# Substitutions in a minibinder against a putative addiction module antidote protein

The target is a putative addiction module antidote protein from unclassified Candidatus Dependentiae.

Target sequence: MKRSQAFNDLLVESLKDPQEAIAYLNAVLEDCKDGGQESQAVLLFAFKNVIEAQGGITQLAKKSGLGRESLYKTLSHKGNPKLSTLTTLINAMGFDLKICIPSKR

Starting binder sequence: MLTAEERWEKSKKKFKELAEKFKKEKEKNKGPKGYSPKERRYKLKIKRKAAKLQVRAEMEGIDPDELDELMDLFAEVFQ

Modelled complex:
Amino acid sequence: MKRSQAFNDLLVESLKDPQEAIAYLNAVLEDCKDGGQESQAVLLFAFKNVIEAQGGITQLAKKSGLGRESLYKTLSHKGNPKLSTLTTLINAMGFDLKICIPSKR
Amino acid sequence: MLTAEERWEKSKKKFKELAEKFKKEKEKNKGPKGYSPKERRYKLKIKRKAAKLQVRAEMEGIDPDELDELMDLFAEVFQ
Repeated sequence: MKRSQAFNDLLVESLKDPQEAIAYLNAVLEDCKDGGQESQAVLLFAFKNVIEAQGGITQLAKKSGLGRESLYKTLSHKGNPKLSTLTTLINAMGFDLKICIPSKR
Repeated sequence: MLTAEERWEKSKKKFKELAEKFKKEKEKNKGPKGYSPKERRYKLKIKRKAAKLQVRAEMEGIDPDELDELMDLFAEVFQ
């Protein structure tokens, strides 16, 4: 087991609290304003972290009706999910997608 | 245009600066309760930066030992 896994375990544990998961996802979205490839990859990585906190990709696949292997590919750093896939995932995770005016801070 | 290695070194430097600011904030907030809104904001920044560095390391093929070093620092600071 790599020592870097200790941080990832701590991160996933913290994200089991839905309020922390939402704060994390929204903070990552604020960093992704440029729409670039790296920004998208970071966002997908953050989704994987939260999904792991909620029981993992296999459980989410059952809940959402999406294929497990498709989710692995979609959530990879090269993934480019369709809008319908993204909204399905967000709702399956128990969250809603909303539009807001950015904070000045 | 920066190379992959140059981007990585810049990211490492910025994270270490963040870690130092967080340590200072923790020392200022060693009051009776321990947590503060500012400390929580720094922890959230650490979570975001760790995600970015892990993705960058994967996309740019950064030496796993260098990533492991930073991940150990993340764990130490996050606690």

All structures and effects described here come from computation, and none has been measured experimentally.

## V55->K, R56->M and D68->N

The starting design is the first template, the best design so far on which each variant is built. Its V55 rests against target A41, V42 and F45, R56 forms a salt bridge with target E38, and D68 hydrogen-bonds to target S4.

Together the substitutions are predicted to be severely damaging. The model can no longer place the binder reliably. Burying a lysine in a hydrophobic patch is a plausible cause, though it is not tested alone.

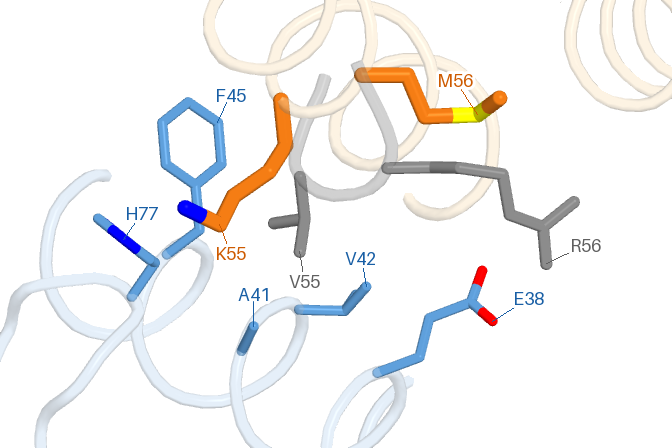
V55->K and R56->M near target E38, A41, V42 and F45, with old side chains gray, new ones orange and target residues blue. Only one of the repeated predictions is pictured each time, with dashes for its possible hydrogen bonds; the text goes by what most predictions agree on, which may be fewer bonds.

## K49->M, R56->Q and A75->V

On binder helix 2, K49 has no stable partner and R56 pairs with target E38. On helix 3, A75 touches target F7.

This variant is more likely to bind, by the model, and becomes the template. M49 still has no partner and Q56 only grazes target E38, but V75 reaches target A6, F7 and L10. Binder R48 and K52 also gain salt bridges to target E30 and D31, respectively. Broader packing or rearranged charge pairs could each contribute.

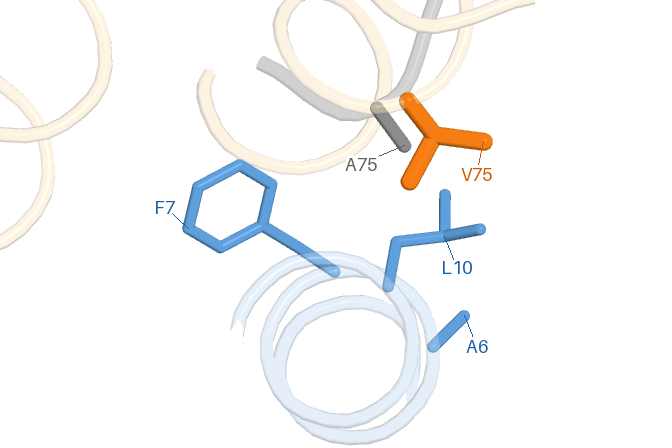
A75->V beside target A6, F7 and L10.

## L18->Y and V55->I

Binder L18, on helix 1, makes no lasting contact with the target, while V55 covers target A41, V42 and F45.

The pair is expected to hurt and is dropped. I55 covers the same patch and Y18 finds no partner, while binder K52 loses its bridge to target D31. Tyrosine might disturb the binder's own packing, but the contacts do not settle the cause.

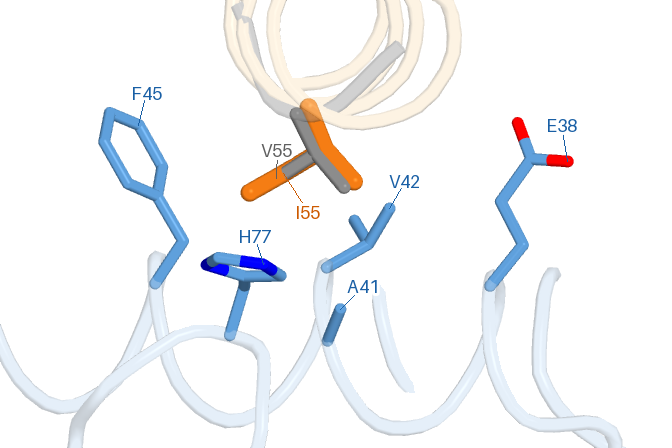
V55->I against target A41, V42 and F45.

## V75->K

The template's V75 lies against A6, F7 and L10 in the target's first helix.

Lysine is predicted to be advantageous here and is carried forward. K75 keeps only target L10, presumably through its aliphatic stem, while binder F15 and L67 now meet target F7 and binder Q54 settles against target N8. The benefit may come from the binder reseating itself around F7, since position 75 itself touches less than before.

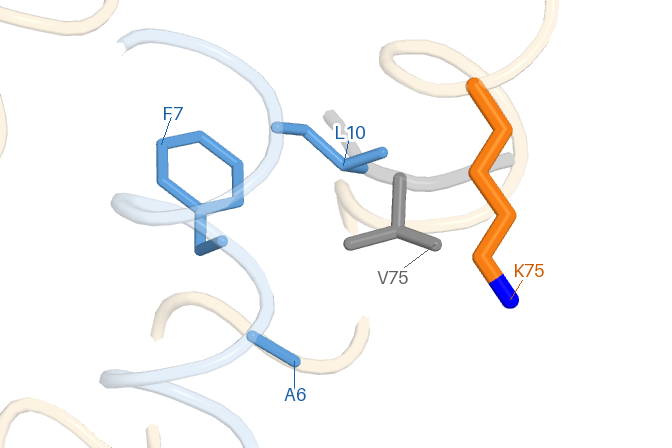
V75->K with target A6, F7 and L10.

## R48->L, A50->I and E58->S

All three positions lie on binder helix 2. R48 hydrogen-bonds to the backbone of target A27, leans on V28 and pairs with D31. A50 touches target F7, and E58 hydrogen-bonds to target H77.

The predicted effect is strongly negative, so the template stands. L48 retains only packing with target V28 and D31, and S58 scarcely reaches target H77. I50 still meets target F7, but binder F15 no longer does. I suspect that the branched isoleucine crowds F7, although the other substitutions may share the blame.

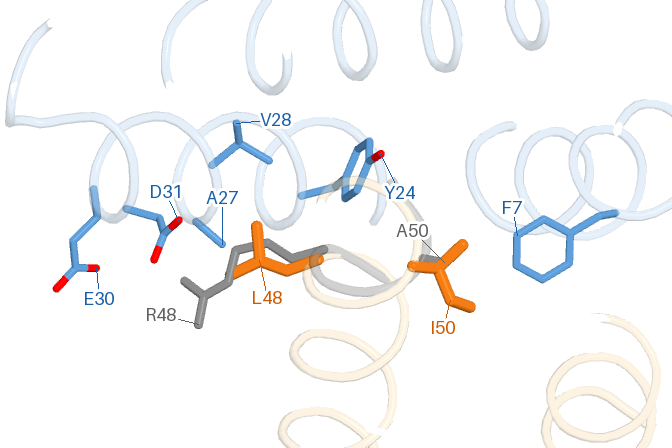
R48->L and A50->I among target F7, A27, V28 and D31.

## R48->A, V55->I and M71->L

Binder R48 engages target A27, V28 and D31, V55 sits on the target's A41, V42 and F45 patch, and M71 contacts target A6 and F7.

This combination is predicted to be tolerated, with no gain to carry forward. I55 and L71 preserve their predecessors' contacts, as conservative hydrophobic replacements often do. A48 still touches target A27 and V28, which suggests that the arginine's polar bonds are dispensable.

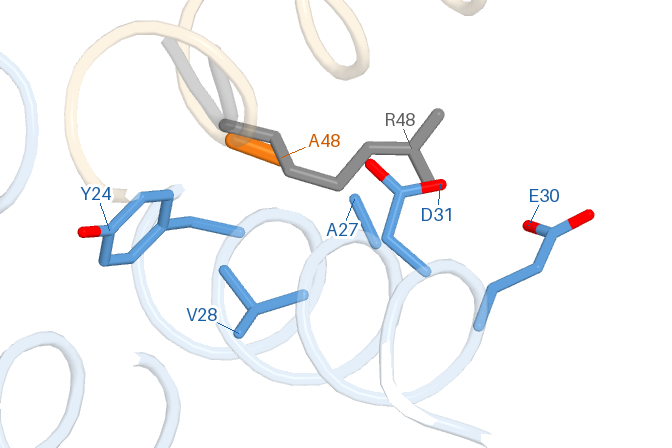
R48->A facing target A27, V28 and D31.

## D68->F and F78->M

On binder helix 3, D68 only brushes target R3 and S4, while F78 lies against target L10 and S14.

These substitutions are expected to help, and both enter the template. F68 rests against target R3, M78 makes only glancing contact with target L10 and S14, and binder R40 gains a salt bridge to target E20. An aromatic ring suits arginine's flat, charged end and could explain the gain, but neither substitution is tested separately.

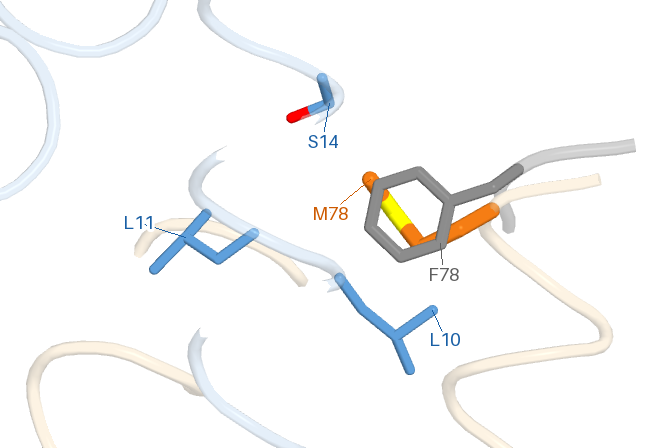
F78->M near target L10, L11 and S14.

## K52->R

Binder K52, on helix 2, pairs with target D31 and lies alongside target V42.

By the model, the variant is about as likely to bind as the template, which keeps its lysine. R52 holds both contacts and adds a salt bridge to target E38. Such a bridge may do little more than repay the cost of taking water away from the charges.

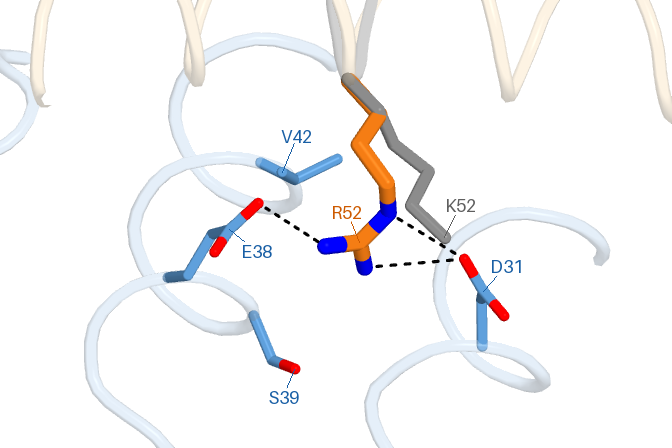
K52->R among target D31, E38, S39 and V42.

## R40->H

Earlier in binder helix 2, R40 forms a salt bridge with target E20.

Histidine is predicted to be harmless, but offers no advantage and is not kept. H40 sits against the same glutamate and hydrogen-bonds to it, so a polar partner appears to serve as well as a full charge here.

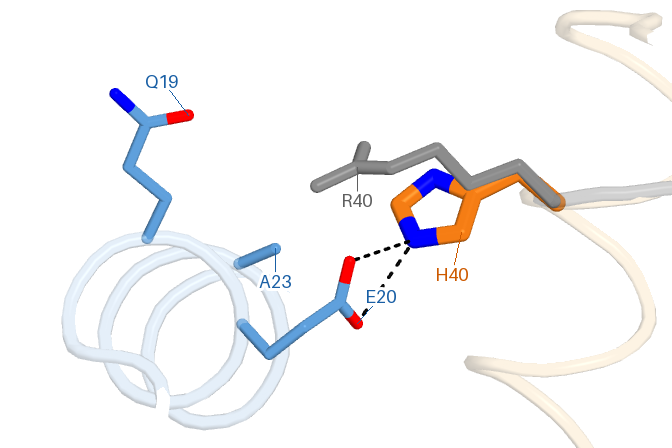
R40->H beside target Q19, E20 and A23.

## K52->R and V55->I

These binder neighbours share target V42, with K52 also reaching target D31, and V55 reaching target A41 and F45.

The predicted effect is neutral, leaving the template unchanged. R52 again adds target E38 and I55 occupies the valine's patch. Binder R48 loses its bridge to target D31, and binder E60 approaches the like-charged target E38, so the electrostatic gains and losses may cancel.

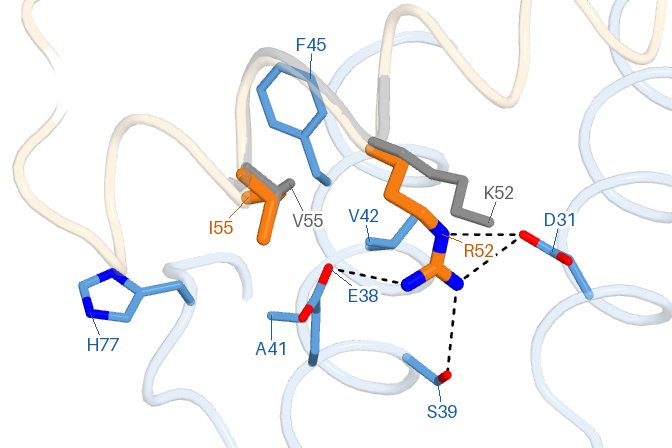
K52->R and V55->I with target D31, E38, A41, V42 and F45.

## E58->Y and P64->Q

Binder E58 hydrogen-bonds to H77 in a target loop, and P64, early in helix 3, touches target S4.

The model makes this variant less likely to bind, and it is set aside. Y58 contacts H77 without the hydrogen bond, while Q64 still meets S4. The bulky ring may fit poorly, or the helix may miss proline's rigidity, and the two cannot be separated here.

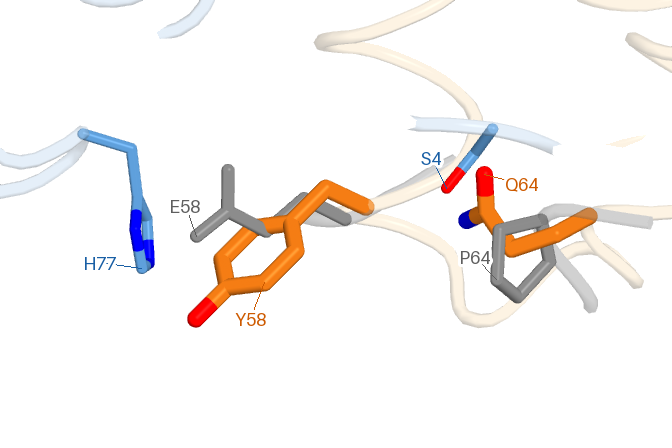
E58->Y and P64->Q near target H77 and S4.

## K47->L, E60->Y and F68->E

Binder K47 runs past target L11 and Y24, hydrogen-bonds to S14 and forms a salt bridge with E20. Binder E60 has no regular partner, and F68 touches target R3.

The set is predicted to be very harmful and is discarded. L47 keeps the hydrophobic contacts but loses the polar ones. Y60 gains a hydrogen bond to target E38 and E68 a salt bridge to target R3, yet these fail to compensate. Removing the lysine's charged tip is a likely cause, perhaps compounded by lost packing around target F7 and N8.

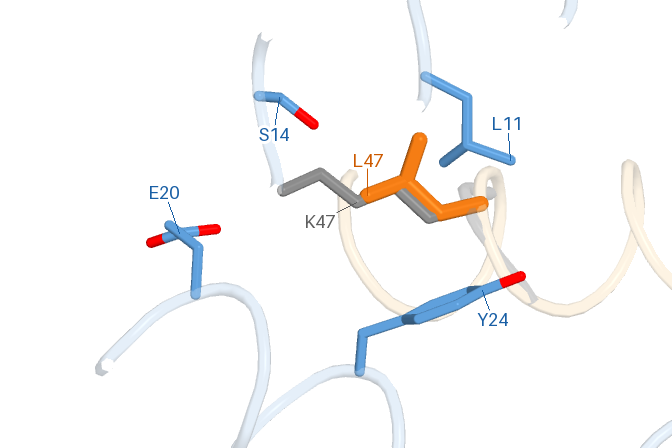
K47->L among target L11, S14, E20 and Y24.

## R48->Y, L67->R and F68->L

In the template, R48 contacts target A27, V28 and D31, L67 touches target F7, and F68 leans on target R3.

Here the predicted effect is negative, and nothing is retained. Y48 spreads over target V28, D31 and V42, and R67 keeps target F7 while hydrogen-bonding to N8. L68, however, loses hold of target R3. That loss, a new charge beside F7 or the ring at position 48 could each be responsible.

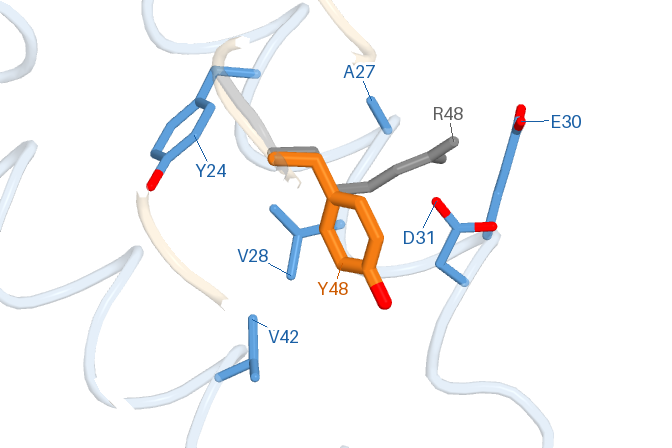
R48->Y facing target A27, V28, D31 and V42.

## K47->L, M59->Q and P64->V

Binder K47 bonds to target S14 and E20 while lying along L11 and Y24. M59 touches target H77, and P64 touches target S4.

The substitutions are predicted to be damaging and are not adopted. Q59 and V64 keep those partners, but L47 makes only the hydrophobic contacts, and binder E58 separates from target H77. This again points to the lysine's polar bonds, though replacing the proline may also matter.

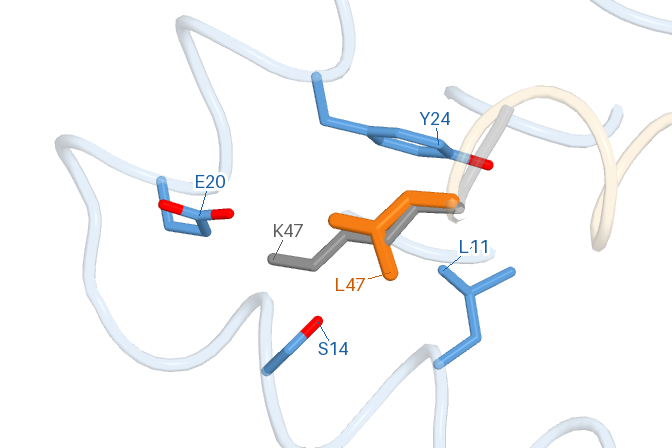
K47->L with target L11, S14, E20 and Y24.

## R48->A

Binder R48 donates a hydrogen bond to the backbone of target A27, touches V28 and pairs with D31.

Alanine alone is predicted to be tolerated, without displacing the template. A48 nestles against target A27 and V28. Binder K52 also loses its bridge to D31, while binder Q56 gains a hydrogen bond to target E38. Well connected as the arginine looks, its net contribution seems small.

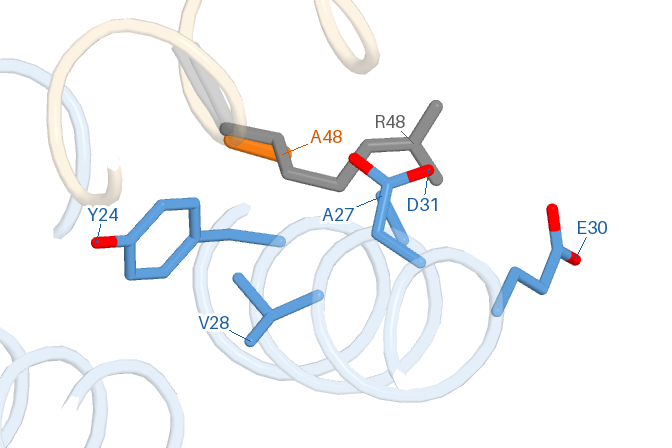
R48->A beside target Y24, A27, V28 and D31.

## K75->V

Binder K75 touches only target L10, and this substitution restores the earlier valine.

The reversal is expected to hurt, so lysine stays. V75 regains target A6 and F7, but binder F15 leaves F7 and binder Q54 loses its hydrogen bond and packing with target N8. This mirrors the forward substitution and supports the idea that valine's local contacts come at the expense of the fit elsewhere.

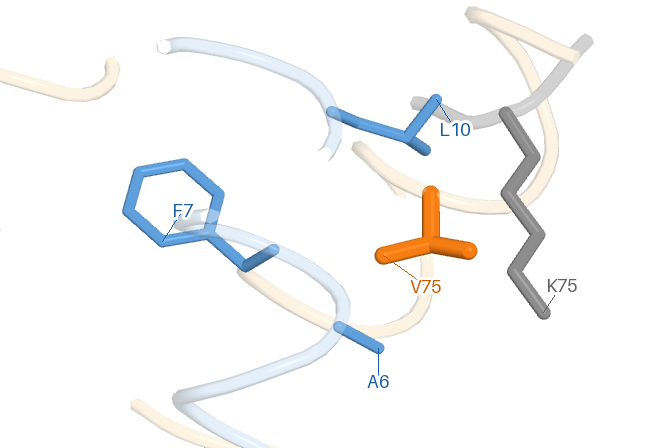
K75->V against target A6, F7 and L10.

## R48->A, K52->R and E58->A

Binder R48 and K52 both pair with target D31, and E58 hydrogen-bonds to target H77.

Changing all three is predicted to be harmless, though no improvement, and the template is kept. A48 touches target V28, and A58 has no stable contact. R52 bridges target D31 and E38 and hydrogen-bonds to S39 and the D31 backbone. Either this network offsets the losses, or the bond to H77 is worth little.

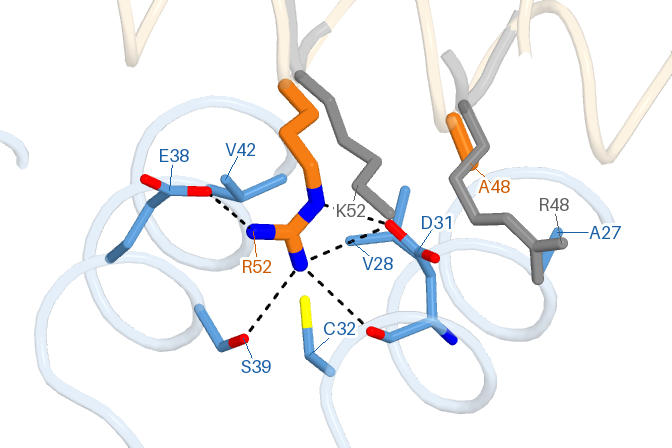
R48->A and K52->R among target V28, D31, E38, S39 and V42.

## K47->I and V55->Y

Binder K47 spans target L11, S14, E20 and Y24, while V55 fits against target A41, V42 and F45.

This variant is far less likely to bind, by the model, and is dropped. I47 keeps only target Y24. Y55 stays on the hydrophobic patch, but binder A51 loses target F45. The large ring may wedge the helices apart just as the lysine's polar anchor disappears.

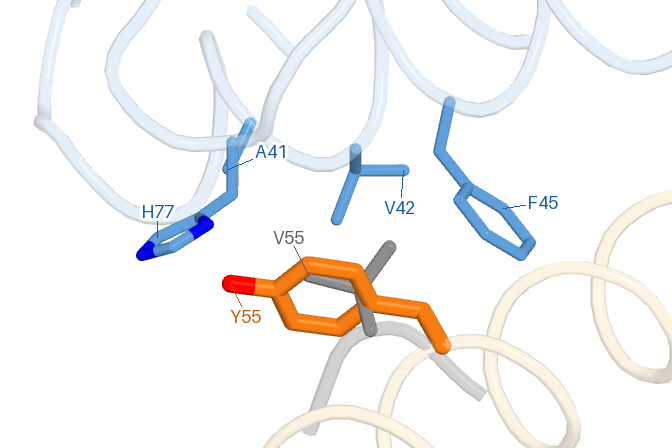
V55->Y near target A41, V42, F45 and H77.

## The final design and what the target wants

The best design comes from the D68->F and F78->M variant and also carries K49->M, R56->Q and A75->K, the last by way of valine. By the model, it is much more likely to bind than the starting design, and its interface is predicted with confidence.

Final binder sequence: MLTAEERWEKSKKKFKELAEKFKKEKEKNKGPKGYSPKERRYKLKIKRMAAKLQVQAEMEGIDPDELFELMDLFKEVMQ

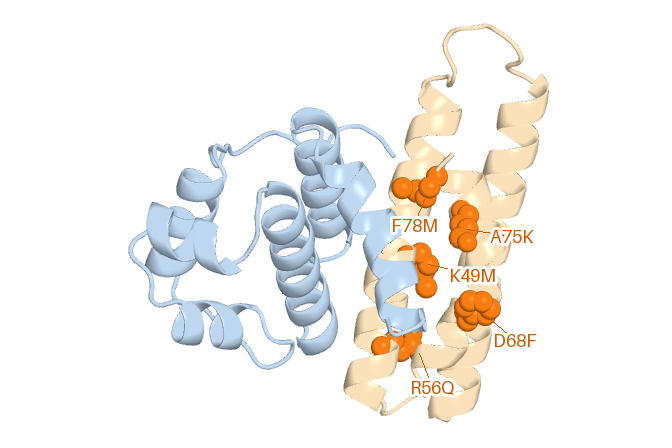
The whole final complex, with the target pale blue, the binder pale orange and side chains that differ from the start as orange spheres.

The predictions favor hydrophobic cover for the target's first helix. Binder F15, A50, L67, M71 and F74 surround target F7, with M71 and F74 extending to target L10 and Q54 hydrogen-bonding to target N8. Lysine is preferred over valine at binder position 75, a comparison made in both directions. An aromatic residue at 68, facing target R3, is favored together with methionine at 78.

Along binder helix 2, the predictions favor keeping K47, whose stem suits target L11 and Y24 and whose charge suits S14 and E20. Position 55 appears to need a compact aliphatic side chain for target A41, V42 and F45. There is more freedom at positions 40, 48 and 52, which accept histidine, alanine and arginine, respectively.

The changes to avoid, all inferred from combined substitutions, are a purely hydrophobic residue at 47, a charge or large ring at 55, added bulk at 50 and replacement of P64. Extra salt bridges around target D31 and E38 do not by themselves improve predicted binding, which seems to depend more on how the whole binder sits against the target's hydrophobic surfaces.